Scientist: How does an antibody grip a helical surface where small and greasy side chains lie among charged ones? That is the problem at this site on a bacterial GYD domain-containing protein.

The target is: MPAFITLVNFTDQGARSIKDSPERFEAYKALAEGLGVTVKSVHWTQGPYDLVLITEGPEEGAMLSALKMAQLGNVRTQTMRGYSASEMRGFVKKLG

The starting Fv is: VH: QVQLVQSGAEVKKPGASVKVSCKASGYTFTDYVIHWVRQAPGQGLEWMGYINPEDGDTKYHQNFKDRVTMTRDTSISTAYMELSRLRSDDTAVYYCARAIAKSPEFEFFAYWGQGTTVTVSS VL: DIVMSQSPSSLSASVGDRVTITCKSSQSLYDSKFGLNFLAWYQQKPGKSPKLLIYWADIRKSGVPDRFSGSGSGTDFTLTISSLQPEDFATYYCQQAYDGVTFGQGTKLEIK

Co-folded model of the target and the binder:
């Protein structure tokens, strides 16, 4: 299953309504699960980002769930396609 | 994969009780509420209530409040719905269903049991 | 209880047709906290359990063919099947999850 690491910043709107952030995450999780995407972990963070997600699922489901959340205007995201150690060992074998 | 498997068809007389089981697999049973929905022949879907398997908390629709009891056994990942003082208009297919999300507020039913036919006739 | 009214009650159509089914709620299903409408659509074939097609009003569940789409907001919602297939003849239900759970009365889609 493809994995994704998503780095999240709140917009001004999202920050002003910060008290809703845990419930907004639960709505996102429900949306993602129906699209075949599992949330492996979520953390609200200190530093250059406000929240970090790790998800697994089909690329179409991951994109669609992200777009729906973006329409709400509370977050901006940067998403990285992740590879497990096992997947990485497979790539390394192909280097020769 | 999430699966809900219900007990078999029942034939009952008016005044009796029926207890339908719903065995869950493929997920952590205590993480999601189990809802019960029935459907009389040729009719639409009627929500009956839910049970939270974690603590046994229940909510019943007013139409069933005095006659329905929902329970669970977490050791075998099974929910139960018991309907007492049966009438002929309780003849229906009874479904258990699990919501798509853990939160009880997001009640979209992604997973359904196969249904249990209960026939009430004299 | 929030009342869900579907229209039409029954519909005859041919394979290849575009069909629409509407659902109206007695109060708004939009929750501004989430920016989402608490509305789902189900398909049910005779003798089978309901199957979730659309949730949050317009999100197609994984595995549902892309000819099914949902739209609408507030109190007025539509399910559209863009090119009807033989396997689509079934009964369709809308369902609200804003305050408790209620279903529409159903729309039976039959072959013409």
């Amino acid at each position: 299953m493809p994995a994704f690491i998503t780095l999240v910043n709140f917009t001004d709107q999202g920050a002003r309504s910060i008290k809703d952030s845990p419930e907004r995450f639960e709505a996102y999780k429900a949306l993602a699960e129906g699209l075949g995407v599992t949330v492996k972990s979520v953390h609200w963070t200190q530093g250059p980002y406000d929240l970090v997600l790790i998800t697994e699922g089909p690329e179409e489901g991951a994109m669609l769930s992200a777009l729906k959340m973006a329409q709400l205007g509370n977050v901006r995201t940067q998403t990285m396609r992740g590879y497990s150690a096992s997947e990485m060992r497979g790539f390394v074998k192909k280097l020769g | 994969q999430v699966q809900l498997v219900q007990s078999g068809a029942e034939v009952k007389k008016p005044g009796a009780s029926v207890k339908v089981s719903c065995k869950a697999s493929g997920y952590t049973f205590t993480d999601y509420v189990i809802h019960w929905v029935r459907q009389a022949p040729g009719q639409g879907l009627e929500w009956m209530g839910y049970i939270n398997p974690e603590d046994g908390d229940t909510k019943y629709h007013q139409n069933f409040k005095d006659r329905v009891t929902m329970t669970r056994d977490t050791s075998i990942s099974t929910a139960y719905m018991e309907l007492s003082r049966l009438r002929s208009d309780d003849t229906a297919v009874y479904y258990c269903a699990r919501a798509i999300a853990k939160s009880p507020e997001f009640e979209f039913f992604a997973y359904w049991g196969q249904g249990t036919t209960v026939t009430v006739s004299s | 209880d929030i009342v869900m009214s579907q229209s039409p009650s029954s519909l005859s159509a041919s394979v290849g047709d575009r069909v629409t089914i509407t659902c109206k709620s007695s109060q708004s299903l939009y929750d501004s906290k989430f920016g989402l409408n608490f509305l789902a659509w189900y398909q049910q074939k005779p003798g089978k359990s309901p199957k979730l097609l659309i949730y949050w009003a317009d999100i197609r569940k994984s595995g549902v063919p892309d000819r099914f789409s949902g739209s609408g907001s507030g109190t007025d919602f539509t399910l559209t099947i863009s090119s009807l297939q033989p396997e689509d003849f079934a009964t369709y239900y809308c369902q609200q999850a804003y305050d408790g759970v209620t279903f529409g009365q159903g729309t039976k889609l039959e072959i013409k």

Colleague: Alanines, leucines and a glycine offer nonpolar surface, while the charged groups need water or a partner. Every structure and outcome here is a computed estimate, not a measurement. H: and L: mark the binder's heavy and light chains, target residues have no prefix, and numbering is sequential along each chain. The baseline is the best design so far.

Scientist: Do L:K33E and L:K61N together strengthen the binder's predicted hold?

Colleague: No, predicted binding gets far weaker. L:Lys33 in CDR-L1 lies against Asp20 and Glu23, and L:Lys61 in CDR-L2 against Gly34. The mutant has no reliable pose to inspect. A glutamate beside two acids plausibly causes repulsion, though either substitution could contribute.

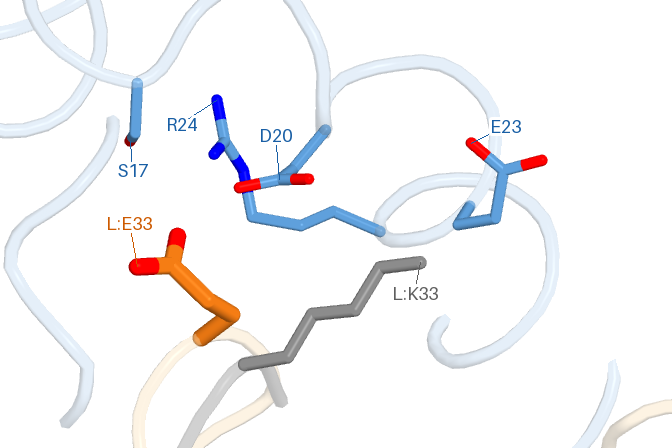
L:K33E is shown near Asp20, Glu23 and Arg24, with the old side chain gray, the new one orange and target residues blue. Only one of the repeated predictions is pictured each time, with dashes for its possible hydrogen bonds; the text follows the consensus of the predictions, so the two can differ.

Scientist: If we make L:V101A, do we lose predicted affinity?

Colleague: No, modelled affinity is about the same. Neither side chain at this CDR-L3 position makes lasting contact with the target, which probably explains the indifference. The baseline keeps valine.

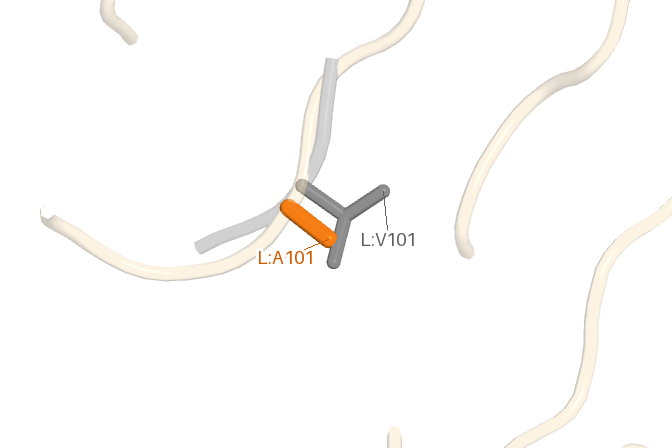
L:V101A is shown with no target residue close enough to draw.

Scientist: I'm curious whether H:A101F with L:F34R leaves the target bound more firmly in the predictions.

Colleague: No, it is predicted to be held far less firmly. H:Ala101 in CDR-H3 rests on Ala30, while L:Phe34 in CDR-L1 covers Glu23, Arg24 and Ala27. The mutant cannot be placed with confidence. The added ring may crowd Ala30, and the arginine may repel Arg24.

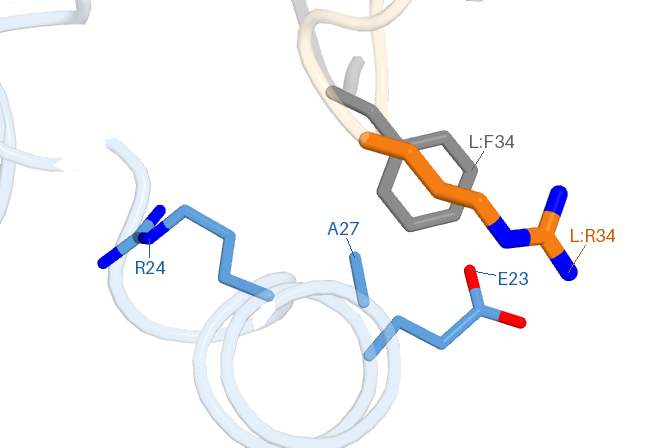
L:F34R is shown beside Glu23, Arg24 and Ala27.

Scientist: Does combining H:I100L, L:G35L and L:Y55R sacrifice modelled binding strength?

Colleague: Yes, a great deal of predicted strength is lost. In the baseline, H:Ile100 meets Gly34 and L:Gly35 grazes Leu72. The framework residue L:Tyr55 lies over Leu31 and Gly34 and hydrogen bonds to the Leu31 backbone. A charge on that nonpolar patch could be costly, but three substitutions and no trustworthy pose leave the cause open.

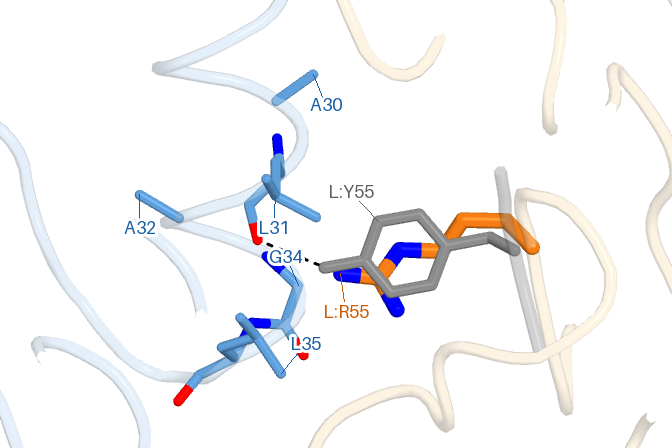
L:Y55R is shown with Leu31, Gly34 and Leu35.

Scientist: Would you expect H:E105Y, H:F106M and L:Y55Q to help this binder engage?

Colleague: No, predicted engagement seems unaffected, so the baseline stands. In CDR-H3, H:Tyr105 removes a negative charge near Glu23, and H:Met106 contacts Ala27 and Ala30 where phenylalanine met Glu26 and Ala27. L:Gln55 only skims the tyrosine's patch, and the contacts of H:Ile100 with Gly34 and L:Lys33 with Glu23 go. Reduced repulsion may offset lost packing.

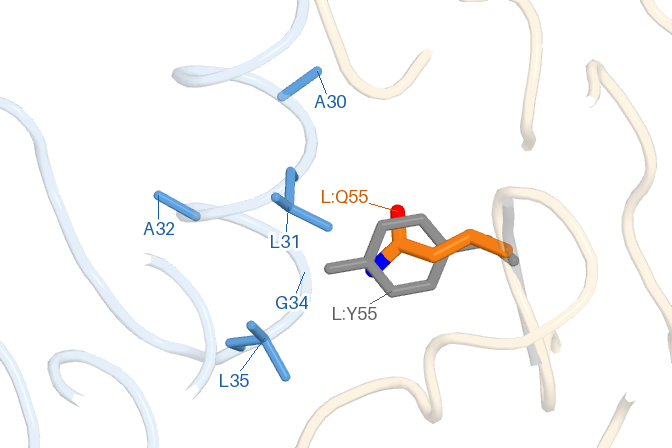
L:Y55Q is shown with Ala30, Leu31, Gly34 and Leu35.

Scientist: Does H:A101K strengthen the computed hold on the target?

Colleague: No, computed binding is far weaker, and no dependable pose emerges. Lysine might seem suited to nearby Glu26 and Glu33, but the alanine sits directly against Ala30. I infer there is little room here, which also fits the earlier mutant with phenylalanine.

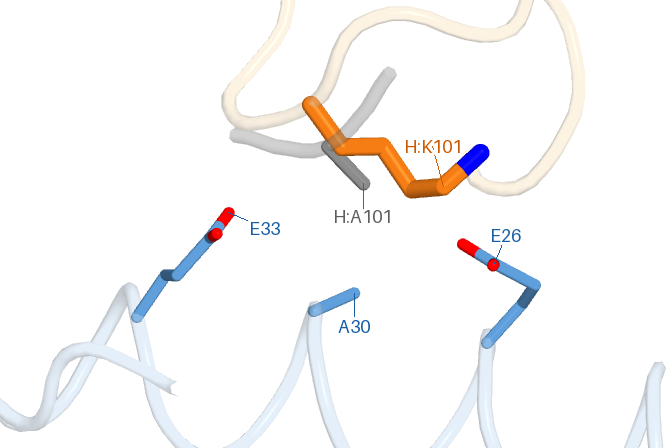
H:A101K is shown among Glu26, Ala30 and Glu33.

Scientist: If we make L:K33D, does expected affinity drop?

Colleague: Yes, predicted affinity falls sharply. The mutant's placement is uncertain, but this single substitution puts an acid where lysine lay against Asp20 and Glu23. Repulsion is the likely reason, as with glutamate here.

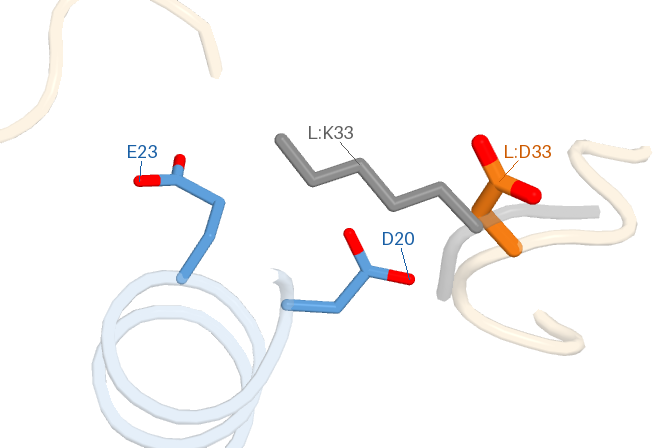
L:K33D is shown beside Asp20 and Glu23.

Scientist: Do H:K102W, H:E105R and L:F34I sacrifice predicted strength?

Colleague: No, modelled strength is roughly preserved. H:Trp102 replaces a positive charge near Lys29 with packing against Glu26 and Lys29, H:Arg105 forms a salt bridge with Glu23, and L:Ile34 keeps the phenylalanine's partners. L:Leu36 also gains Leu72. However, Glu23 now sits near L:Asp31 and loses its packing with L:Lys33, perhaps cancelling the gains. The starting design remains the baseline.

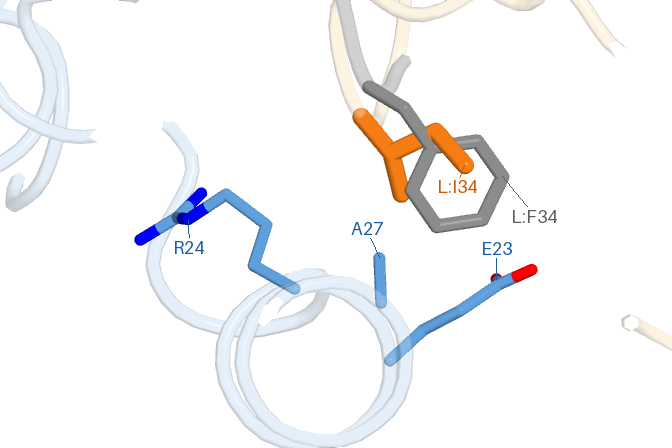
L:F34I is shown with Glu23, Arg24 and Ala27.

Scientist: I wonder whether H:I34L, H:I100L and L:L36M give a firmer modelled grip than the baseline.

Colleague: Yes, the predicted grip is firmer, and this mutant becomes the baseline. H:Leu100 in CDR-H3 reaches Ala30 and Glu33 as well as Gly34. L:Met36 in CDR-L1 settles against Lys68, which leucine only brushed. H:Leu34, like the isoleucine, makes no stable contact. Elsewhere, H:Lys102 no longer sits close to Lys29, while Lys68 loses its salt bridge to L:Asp58 and its packing with L:Ile59. Better nonpolar fit may explain the gain, but no substitution earns the credit alone.

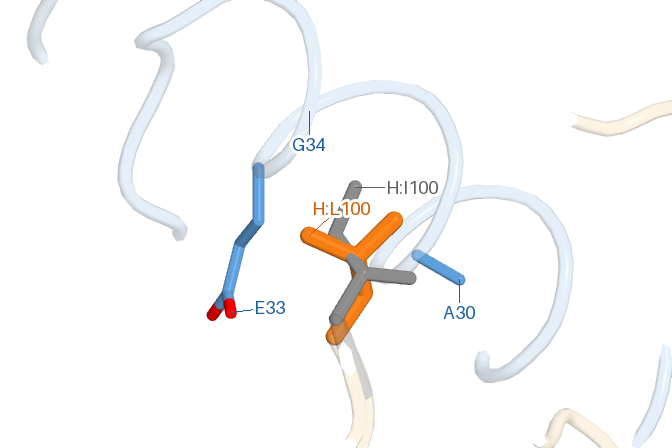
H:I100L is shown with Ala30, Glu33 and Gly34.

Scientist: Would you expect H:E105L with L:K33V to help engagement?

Colleague: No, it is predicted to hinder it. H:Leu105 removes an acid near Glu23, but L:Val33 gives up the salt bridge that lysine now makes with Glu23 and scarcely reaches Asp20. H:Leu100 also loses Gly34. Losing the lysine probably outweighs any relief.

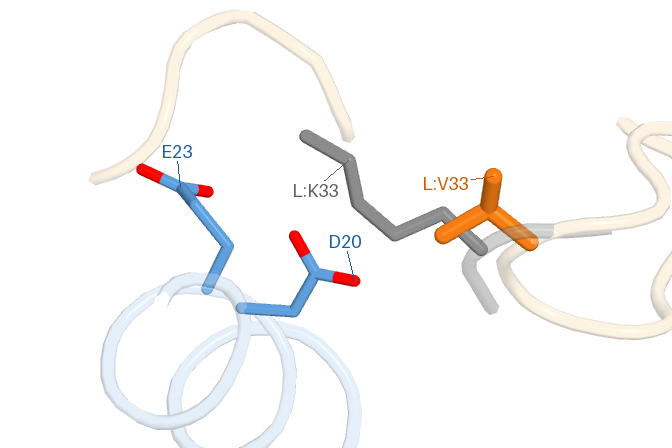
L:K33V is shown near Asp20 and Glu23.

Scientist: Do L:Y55W, L:R60K and L:S62Y strengthen predicted binding?

Colleague: No, modelled binding gets weaker. L:Trp55 still covers Leu31 and Gly34 but lacks the tyrosine's hydrogen bonds, which in this baseline reach the backbones of Leu31 and Leu35. L:Lys60 grazes Leu35 as arginine did. L:Tyr62 keeps the serine's contacts and adds Gly36 and Pro58, while H:Leu100 loses Gly34. The extra bulk apparently does not repay those losses.

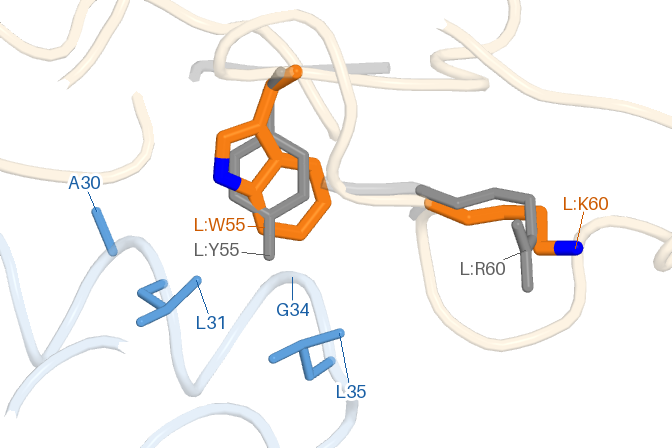
L:Y55W and L:R60K are shown with Leu31, Gly34 and Leu35.

Scientist: If we make H:K102S and L:I59T, do we lose computed affinity?

Colleague: No, we gain predicted affinity, and both enter the baseline. H:Ser102 lightly touches Glu26 and Lys29 without the lysine's charge. L:Thr59 in CDR-L2 keeps Leu31 and Leu35 and adds Lys68, whose salt bridge with L:Asp58 returns. H:Leu100 loses Ala30 and L:Met36 loses Lys68. Small polar residues may suit the two target lysines, though their effects are not separated.

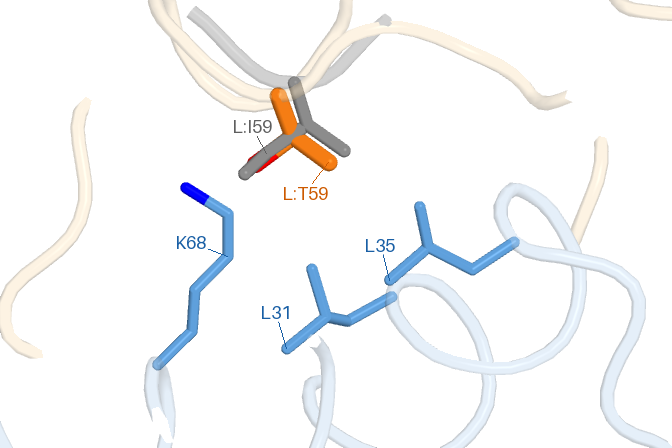
L:I59T is shown with Leu31, Leu35 and Lys68.

Scientist: I'm curious whether L:W56F is predicted to leave the target more firmly bound.

Colleague: Yes, more firmly in the prediction, so it joins the baseline. This CDR-L2 ring stays on Leu31 and exchanges Ala27 for Ala30. The smaller phenyl group presumably sits better against the helix.

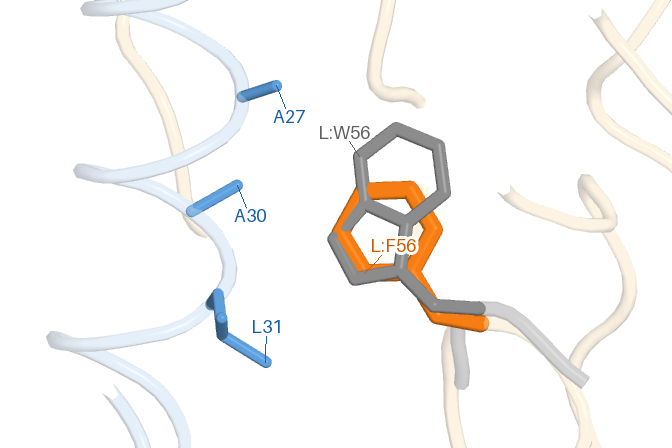
L:W56F is shown with Ala27, Ala30 and Leu31.

Scientist: Does L:S62T sacrifice expected binding strength?

Colleague: No, predicted strength is essentially preserved, and serine stays. Both residues touch Leu35 and make a backbone-to-backbone hydrogen bond with Gly34, so the added methyl seems to matter little.

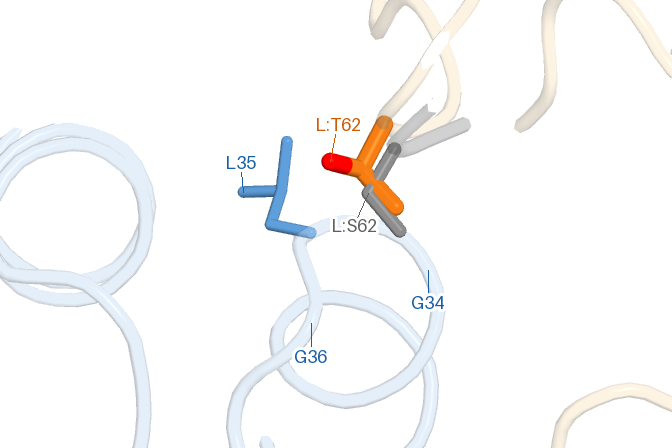
L:S62T is shown beside Gly34, Leu35 and Gly36.

Scientist: Would you expect the reversions H:L34I and L:T59I to help engagement?

Colleague: No, modelled engagement seems unaffected, and the baseline stays. H:Ile34 has no steady partner on the target. L:Ile59 keeps the packing but loses a hydrogen bond that threonine makes to Lys68. Meanwhile H:Tyr32 and H:Ser102 gain hydrogen bonds to Lys29, and H:Ser102 another to Glu26, possibly compensating. The threonine thus looks dispensable.

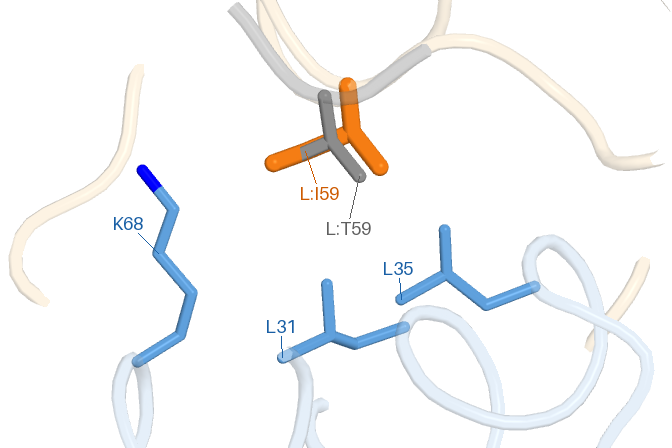
L:T59I is shown with Leu31, Leu35 and Lys68.

Scientist: Do L:F34K, L:G35V and L:F56Y strengthen the modelled hold?

Colleague: No, predicted binding gets weaker. L:Val35 rests on Leu72 and L:Tyr56 adds a hydrogen bond to the Ala27 backbone. But L:Lys34 gives up the packing across Glu23, Arg24 and Ala27, and L:Lys33 loses its salt bridge. Those losses plausibly dominate.

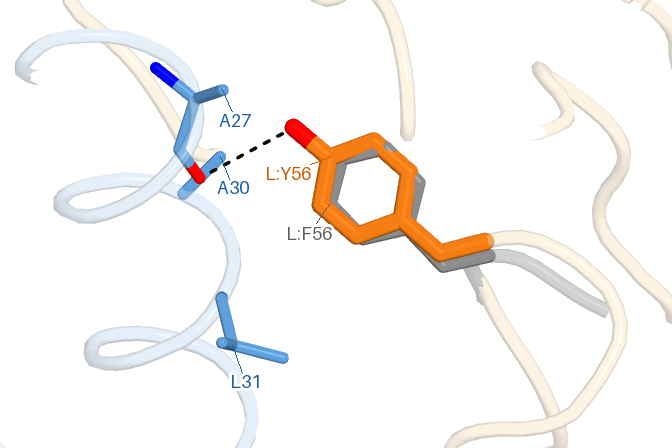
L:F56Y is shown with Ala27, Ala30 and Leu31.

Scientist: Which design comes out best overall?

Colleague: The one carrying H:I34L, H:I100L, H:K102S, L:L36M, L:W56F and L:I59T. It is predicted to bind far better than the start, with moderate confidence in its interface.

Its sequence is: VH: QVQLVQSGAEVKKPGASVKVSCKASGYTFTDYVLHWVRQAPGQGLEWMGYINPEDGDTKYHQNFKDRVTMTRDTSISTAYMELSRLRSDDTAVYYCARALASSPEFEFFAYWGQGTTVTVSS VL: DIVMSQSPSSLSASVGDRVTITCKSSQSLYDSKFGMNFLAWYQQKPGKSPKLLIYFADTRKSGVPDRFSGSGSGTDFTLTISSLQPEDFATYYCQQAYDGVTFGQGTKLEIK

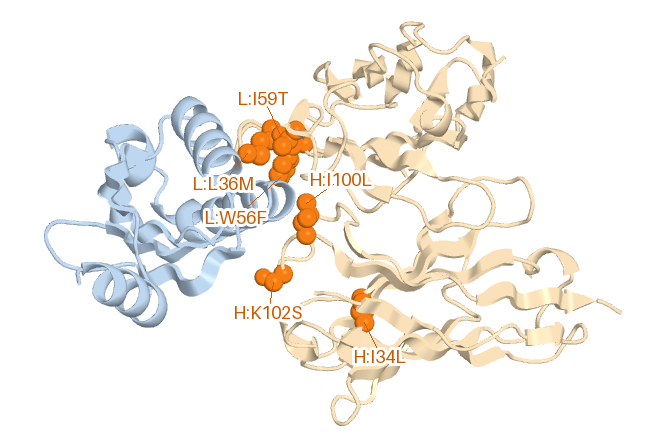
The final complex is shown with the target pale blue, the binder pale orange and side chains that differ from the start as orange spheres.

Scientist: So what does this target want from a binder?

Colleague: The predictions favor nonpolar cover from Ala27 to Leu35, supplied by H:Leu100, a small H:Ala101, H:Phe106, L:Tyr55 and L:Phe56. Phenylalanine over tryptophan at that last position is the one gain traced to a single substitution. At the acidic end, they favor positive L:Lys33 beside Asp20 and Glu23, next to a hydrophobic residue such as L:Phe34. Toward the other end, L:Tyr55 and L:Ser62 hydrogen bond to the target backbone, while L:Asp58 and L:Thr59 meet Lys68. Small, polar H:Ser102 bonds to Glu26.

They disfavor an acid replacing L:Lys33 or a long side chain replacing H:Ala101. Less certainly, because the substitutions come in groups, they also disfavor a positive charge replacing L:Phe34, and arginine or tryptophan replacing L:Tyr55.